# A nanobody against a HEPN domain protein

The surface covered by this nanobody was largely helical, with hydrophobic side chains set among polar and charged ones. It belonged to a HEPN domain-containing protein from Pseudomonadota.

Target sequence: MADLEHASSLLRMAHKDFNALVGMQGNSLFVDEIFGFHVQQAVEKALKAWLCICGGDGYPMTHELARLFTLLENQGEEVEPFWSLVQYTMFAVQARYEEGVADMDEPIDRAAEIRNVLTLLTCVEKLMVSKPLA

Starting binder: QVQLVESGGGLVQAGGSLRLSCAASGRTSSIMAMGWFRQAPGKERDIVAAILLILGNTYYADSVKGRFTISRDNAKNTVYLQMNSLKPEDTAVYYCNAIVFPRSGSSADDSWGQGTQVTVSS

This is the structural model for those sequences.
Amino acid sequence: MADLEHASSLLRMAHKDFNALVGMQGNSLFVDEIFGFHVQQAVEKALKAWLCICGGDGYPMTHELARLFTLLENQGEEVEPFWSLVQYTMFAVQARYEEGVADMDEPIDRAAEIRNVLTLLTCVEKLMVSKPLA
Amino acid sequence: QVQLVESGGGLVQAGGSLRLSCAASGRTSSIMAMGWFRQAPGKERDIVAAILLILGNTYYADSVKGRFTISRDNAKNTVYLQMNSLKPEDTAVYYCNAIVFPRSGSSADDSWGQGTQVTVSS
């Protein structure tokens, strides 16, 4: 059974992270590590909300975006448009490891990532609204 | 797919107002959100405002909050941006954008209008 109340709660928190992205877009005082952290947070919450919509609250407590994407694919969900967002796992504050991950060589394209995150959020909201009125 | 046509730009004095319109045509039932972006010379396209058409939530860049209002006309598949208290830093080309479902990874450019120039003189 879908847990739409929990999904809605996760989406509200993801929108707060999205608002932070919008606020940082034109402000060079916010470094890409901070911007990337909020991208990761928004995406994580959106994917967890998506999993709640699919059939309950069985998602792991993880910051690894690839794991959440894989769980959604195993449920038959079409997540391919969003796979590039997996790269933002390295910005998670709670990463199991102190992030000796490959640093990004290029600055984040903030406008592009804002569009990518907004697209993900709106896709999850549409799925939530479509599900359980019956 | 979806075609977007912007209108309403122009030259205005600082402190003035403009109203932009974006009319959508084509497969409009697939649109989930519409928004406005702007691009000043030498800069990226930055989000200005967005409206989610299913739930009605709105988003604004901090630089325009309280001055700009995004709204929709349900009957006409049209989104508006009311721009009040305009400042010279609002000068840019304003683009309408539509987010459609289902998403293909390359659809973003297909969802843009041609842009309308807004110039705010001091």
């Amino acid at each position: 059974m879908a847990d739409l109340e929990h999904a809605s709660s996760l989406l509200r928190m993801a929108h707060k992270d999205f608002n932070a992205l919008v606020g940082m877009q034109g402000n060079s005082l916010f470094v890409d590590e901070i911007f990337g952290f909020h991208v990761q947070q928004a995406v994580e919450k959106a994917l967890k909300a998506w999993l709640c919509i699919c059939g309950g609250d069985g998602y792991p407590m993880t910051h690894e975006l690839a794991r959440l994407f894989t769980l959604l694919e195993n449920q038959g969900e079409e997540v391919e448009p969003f796979w590039s967002l997996v790269q933002y796992t390295m910005f998670a504050v709670q990463a199991r490891y102190e992030e000796g991950v490959a640093d990004m060589d290029e600055p984040i394209d903030r406008a592009a990532e804002i569009r990518n995150v907004l697209t993900l959020l709106t896709c999850v909201e549409k799925l939530m609204v479509s599900k359980p009125l019956a | 797919q979806v075609q977007l046509v912007e209108s309403g730009g122009g030259l205005v004095q600082a402190g003035g107002s403009l109203r932009l319109s974006c009319a959508a045509s084509g497969r409009t039932s697939s649109i989930m959100a519409m928004g406005w972006f702007r691009q000043a010379p030498g800069k990226e396209r930055d989000i200005v405002a967005a409206i989610l058409l299913i739930l009605g939530n709105t988003y604004y860049a901090d630089s325009v909050k309280g001055r700009f209002t995004i709204s929709r006309d349900n009957a006409k598949n049209t989104v508006y941006l009311q721009m009040n208290s305009l400042k010279p830093e609002d000068t840019a080309v304003y683009y309408c954008n539509a987010i459609v479902f289902p998403r293909s990874g390359s659809s973003a450019d297909d969802s843009w209008g041609q842009g309308t120039q807004v110039t705010v003189s001091s």

All structures and outcomes here were predicted by a model, not observed in experiments. Residues were numbered sequentially along each chain, not by an antibody convention. Each mutant was built on, and compared with, the working design, the best so far. Initially this was the starting binder, which could not be placed reliably on the target.

## The three CDR loops

The first mutant combined S29G in CDR1 with Y59W in CDR2, where neither original residue had known partners. The pair was predicted to be harmful. The binding position remained uncertain, so contacts offered no explanation.

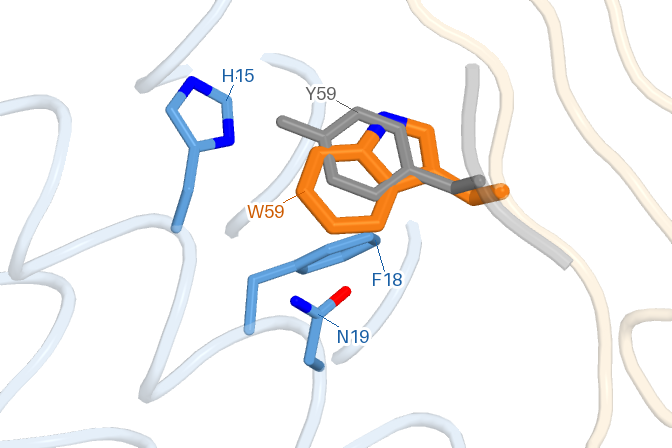
Y59W near target H15, F18 and N19, with the old side chain gray, the new one orange and target residues blue. Each close-up shows one of several predicted models, with close polar atoms joined by dashes; the description keeps to bonds found in a majority of the models.

Y59R and the CDR3 edit F101K swapped two aromatics with undefined contacts for positive charges. Predicted affinity decreased, and again no dependable arrangement emerged.

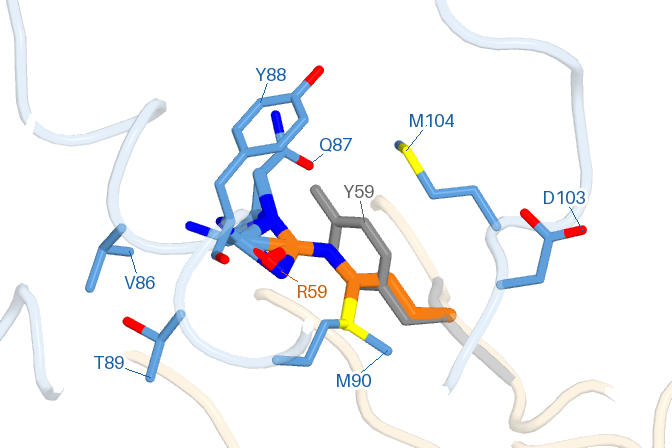
Y59R with target Y88, M90 and D103, the old binder superposed on the new pose.

A50G removed a methyl group in CDR2, while I99Y added a ring in CDR3, both at sites without established partners. These edits were predicted to destabilize the complex, whose geometry stayed unresolved.

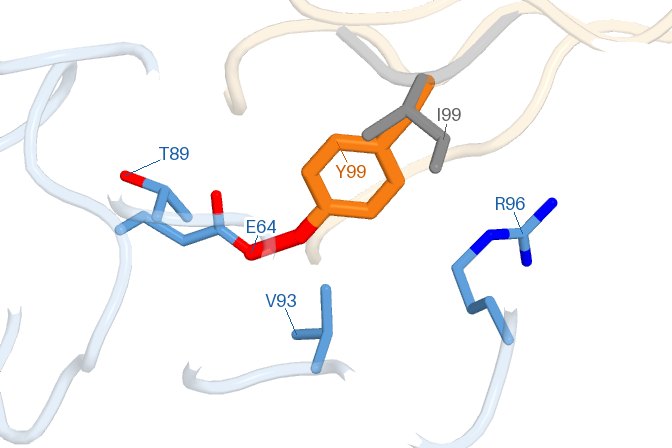
I99Y with target E64, V93 and R96, the old binder overlaid on the new pose.

L52Y in CDR2 and I99K replaced two aliphatic residues whose contacts were unknown. The prediction was a drop in affinity, with no trustworthy structure to account for it.

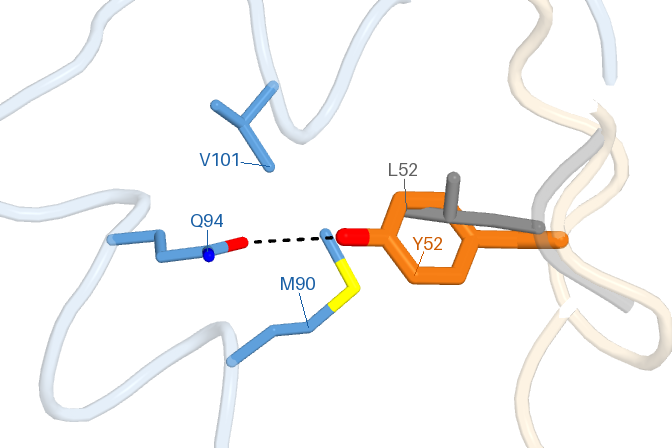
L52Y with target M90, Q94 and V101, the old binder superposed on the new pose.

At the same two sites, L52R and I99L introduced a charge and shifted a branch point. The combination was predicted to be harmful and left the binder's placement unsettled.

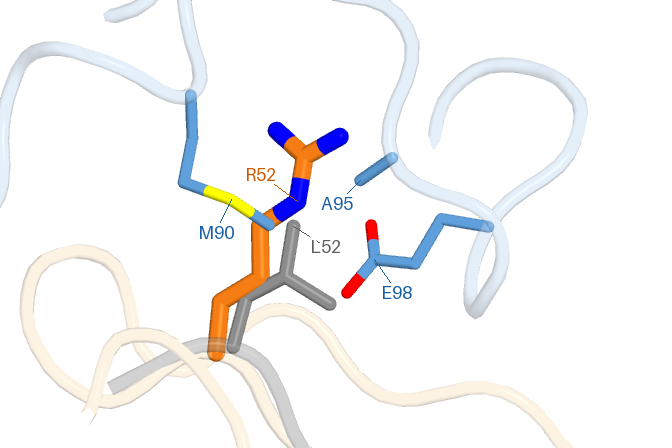
L52R with target M90, A95 and E98, the old binder overlaid on the new pose.

M32E in CDR1 and S107R in CDR3 put charges in place of neutral residues with no assigned contacts. They were predicted to stabilize the complex and became part of the working design. A credible binding position now appeared: binder E32 lay against target T122 and K126, while binder R107 formed a salt bridge with target E80 and rested on P81. Complementary charges may have fixed the orientation, though neither edit was tested alone.

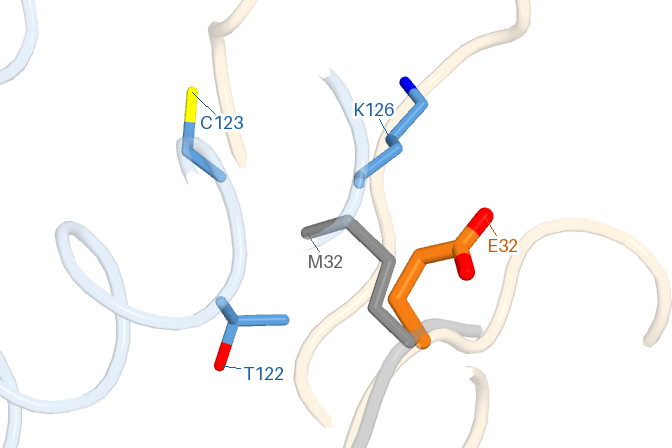
M32E beside target T122, C123 and K126.

## The helices facing CDR2 and CDR3

L52R and F101I altered a leucine touching target L118 and a phenylalanine lying across target T122, C123 and K126. Predicted affinity decreased sharply, and the binder lost its defined position. A charge beside L118 could have been costly, as could trading a broad ring for a smaller side chain.

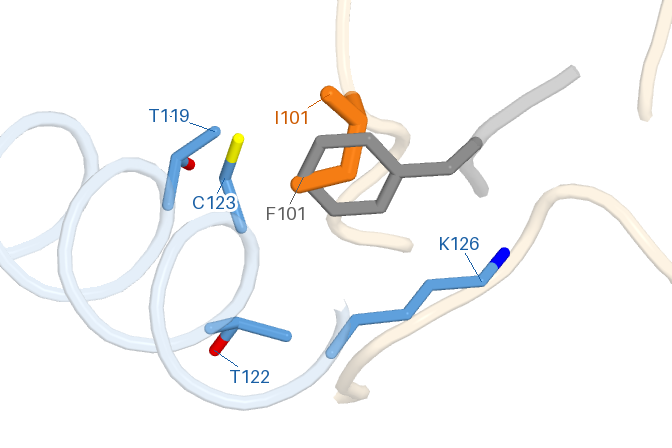
F101I beside target T119, T122, C123 and K126.

Y59W and F101Y kept both sites aromatic. Binder Y59 had hydrogen-bonded to target H15 and leaned on H15, F18 and N19, while binder F101 had covered the patch around target C123. The mutant was predicted to be very harmful, and its placement became unreliable. Aromatic character alone seemed insufficient: tryptophan lacks tyrosine's hydroxyl, and adding a hydroxyl at 101 may have crowded the interface.

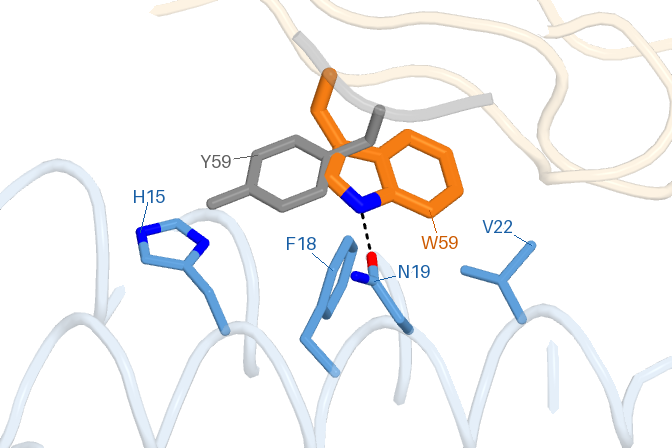
Y59W beside target H15, F18, N19 and V22.

In CDR3, A98L enlarged a residue with no consistent target contact, and I99L reshaped one that sat on target L118 and T119. Together they were predicted to destabilize the complex greatly. No reliable interface remained, perhaps because the extra bulk or altered branching disturbed the base of the loop.

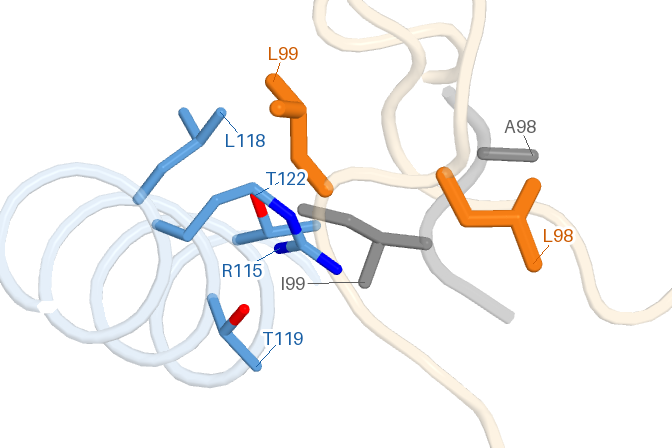
A98L and I99L with target R115, L118 and T119, the mutant superposed on the earlier design's pose.

## CDR3 and the charged rim

G105S changed a glycine that grazed target E78 and K126, and D110E lengthened an acid already paired with target R115. Predicted affinity increased, and both edits joined the working design. Binder S105 only brushed target K126, and binder E110 kept the salt bridge. Elsewhere, binder D46 gained a hydrogen bond to target Q25, while binder S106 lost contact with target W50. Glutamate's longer reach or serine's lower backbone flexibility may have let the binder settle better.

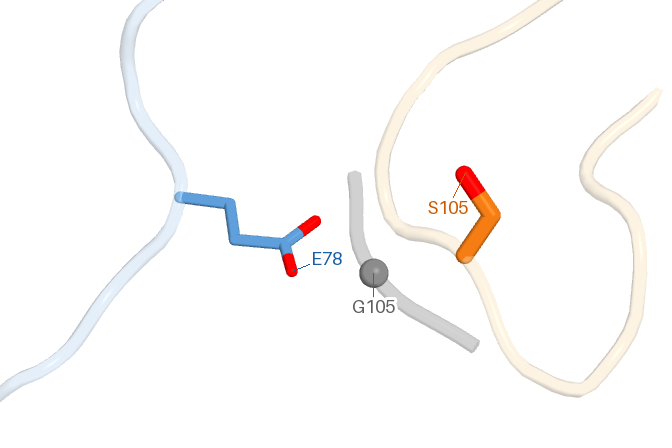
G105S near target E78.

## CDR2 and the neighboring loops

E32Q neutralized the residue against target T122 and K126, while L52H put a polar ring in place of the leucine on target L118. A large loss of affinity was predicted. The binder could no longer be placed with confidence, plausibly through weaker attraction to target K126, poorer hydrophobic packing, or both.

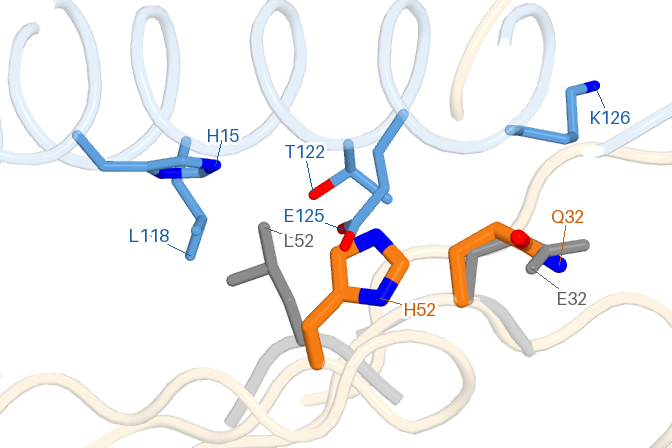
E32Q and L52H with target L118, T122 and K126, the mutant overlaid on the earlier design's pose.

L55G removed a CDR2 side chain resting on target E125, and E110D shortened the acid bridging to target R115. The pair was predicted to be strongly destabilizing. Binder G55 made no lasting contact, binder D110 scarcely reached R115, and the bond from binder D46 to target Q25 disappeared. The lost salt bridge was a likely contributor, although aspartate had managed that pairing in an earlier design.

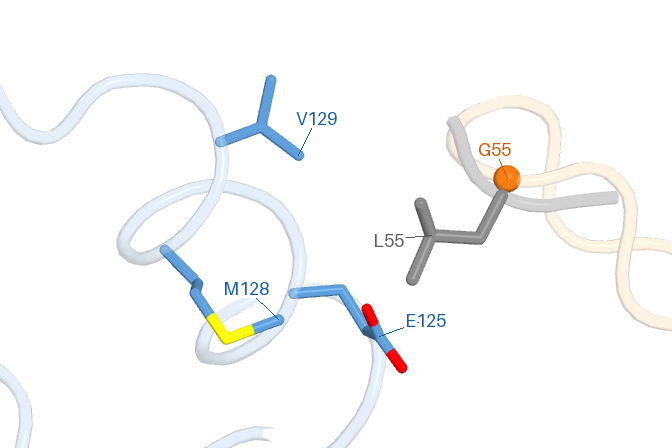
L55G near target E125, M128 and V129.

Y59L replaced the tyrosine bonded to target H15, and S105N enlarged a serine at the fringe of target K126. Predicted affinity fell steeply, and the binding position became doubtful. Leucine could supply neither the hydrogen bond nor a flat ring, a plausible cause, though the asparagine may also have mattered.

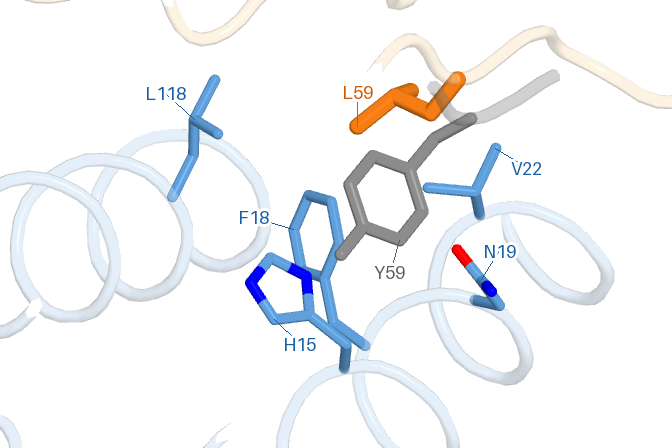
Y59L beside target H15, F18 and N19.

L52Q and Y59Q placed flexible amides where the binder had met target L118 and the H15, F18 and N19 cluster. This was predicted to be severely harmful. No convincing arrangement survived, suggesting that glutamine could not reproduce the packing at one or both sites.

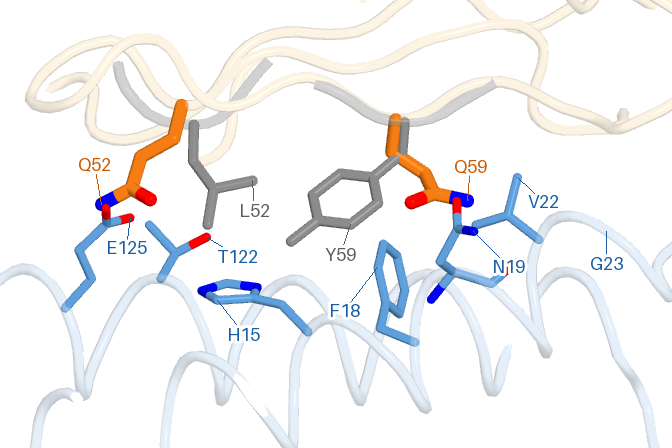
L52Q and Y59Q with target H15, F18 and E125, the mutant superposed on the earlier design's pose.

L55G again removed the leucine on target E125, now alongside S106T, at a serine hydrogen-bonded to the backbone of target E78. The edits were predicted to be roughly harmless, and the working design stayed unchanged. Binder T106 kept that bond and nestled against target W50, E78 and C123, while the contact at 55 and the bond from binder D46 to target Q25 were lost. Either L55 mattered little, which would implicate E110D in the earlier decline, or threonine's extra methyl compensated.

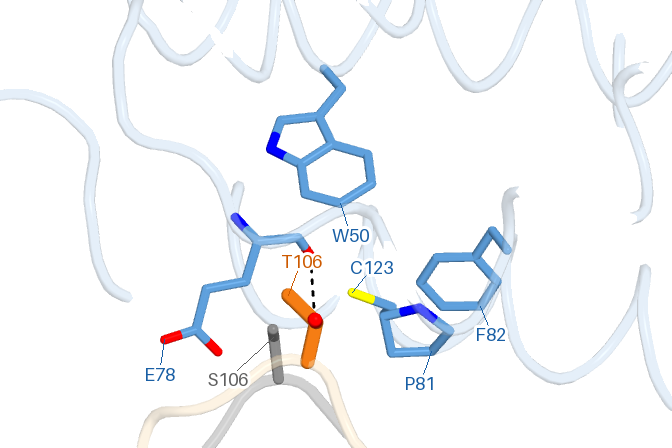
S106T among target W50, E78, P81 and C123.

M34V shortened a CDR1 residue with no regular target contact, and L52I moved the branch point of the residue on target L118. Predicted affinity increased greatly, and both edits were kept. Binder V34 still made no steady contact, but binder I52 now touched target L118, T122 and E125. Binder I54 also gained target T122, and binder Y59 gained target V22. Isoleucine probably fitted the helix more closely while staying hydrophobic, although valine may have helped by repacking the nanobody internally.

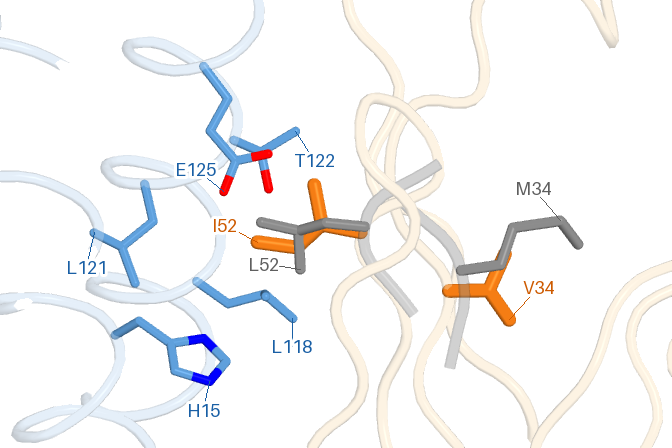
L52I and M34V with target L118, T122 and E125.

## The whole interface

That mutant was the best overall, with a confidently modelled interface and far higher predicted affinity than the start. It carried M32E, M34V, L52I, G105S, S107R and D110E.

Final binder: QVQLVESGGGLVQAGGSLRLSCAASGRTSSIEAVGWFRQAPGKERDIVAAIILILGNTYYADSVKGRFTISRDNAKNTVYLQMNSLKPEDTAVYYCNAIVFPRSSSRADESWGQGTQVTVSS

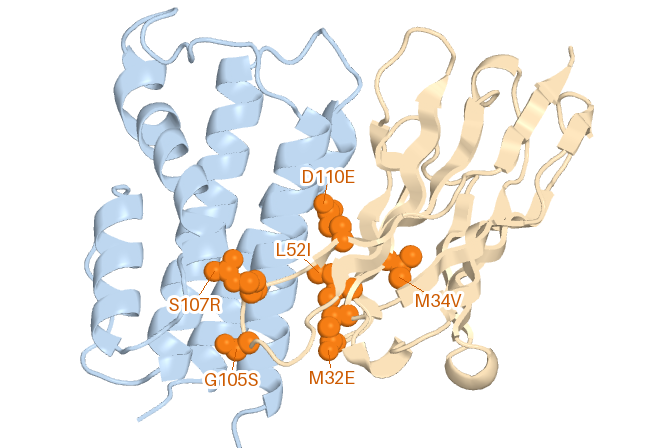
The final complex, with the target pale blue, the binder pale orange and side chains that differ from the start as orange spheres.

## What this target wants

Because edits always came in pairs, preferences at single positions remained inferences. The predictions favored closely fitting hydrophobic side chains along the target helix from L118 to V129, supplied by binder I52, I54, I99 and F101. They also favored tyrosine at binder position 59, bonding to target H15 and covering F18, N19 and V22.

Around this core, the predictions favored complementary charges: binder E32 for target K126, binder E110 for target R115, and binder R107 for target E78 or E80, its partner varying between models. A small hydroxyl side chain at binder 106 suited the target E78 backbone. Binder framework residues F37, D46, I47 and W112 added contacts but were never varied.

The choices to avoid were those found in mutants with lower predicted affinity, notably polar, charged or aromatic residues at binder 52, any tested replacement of Y59, I99 or F101, and neutralizing E32 or shortening E110.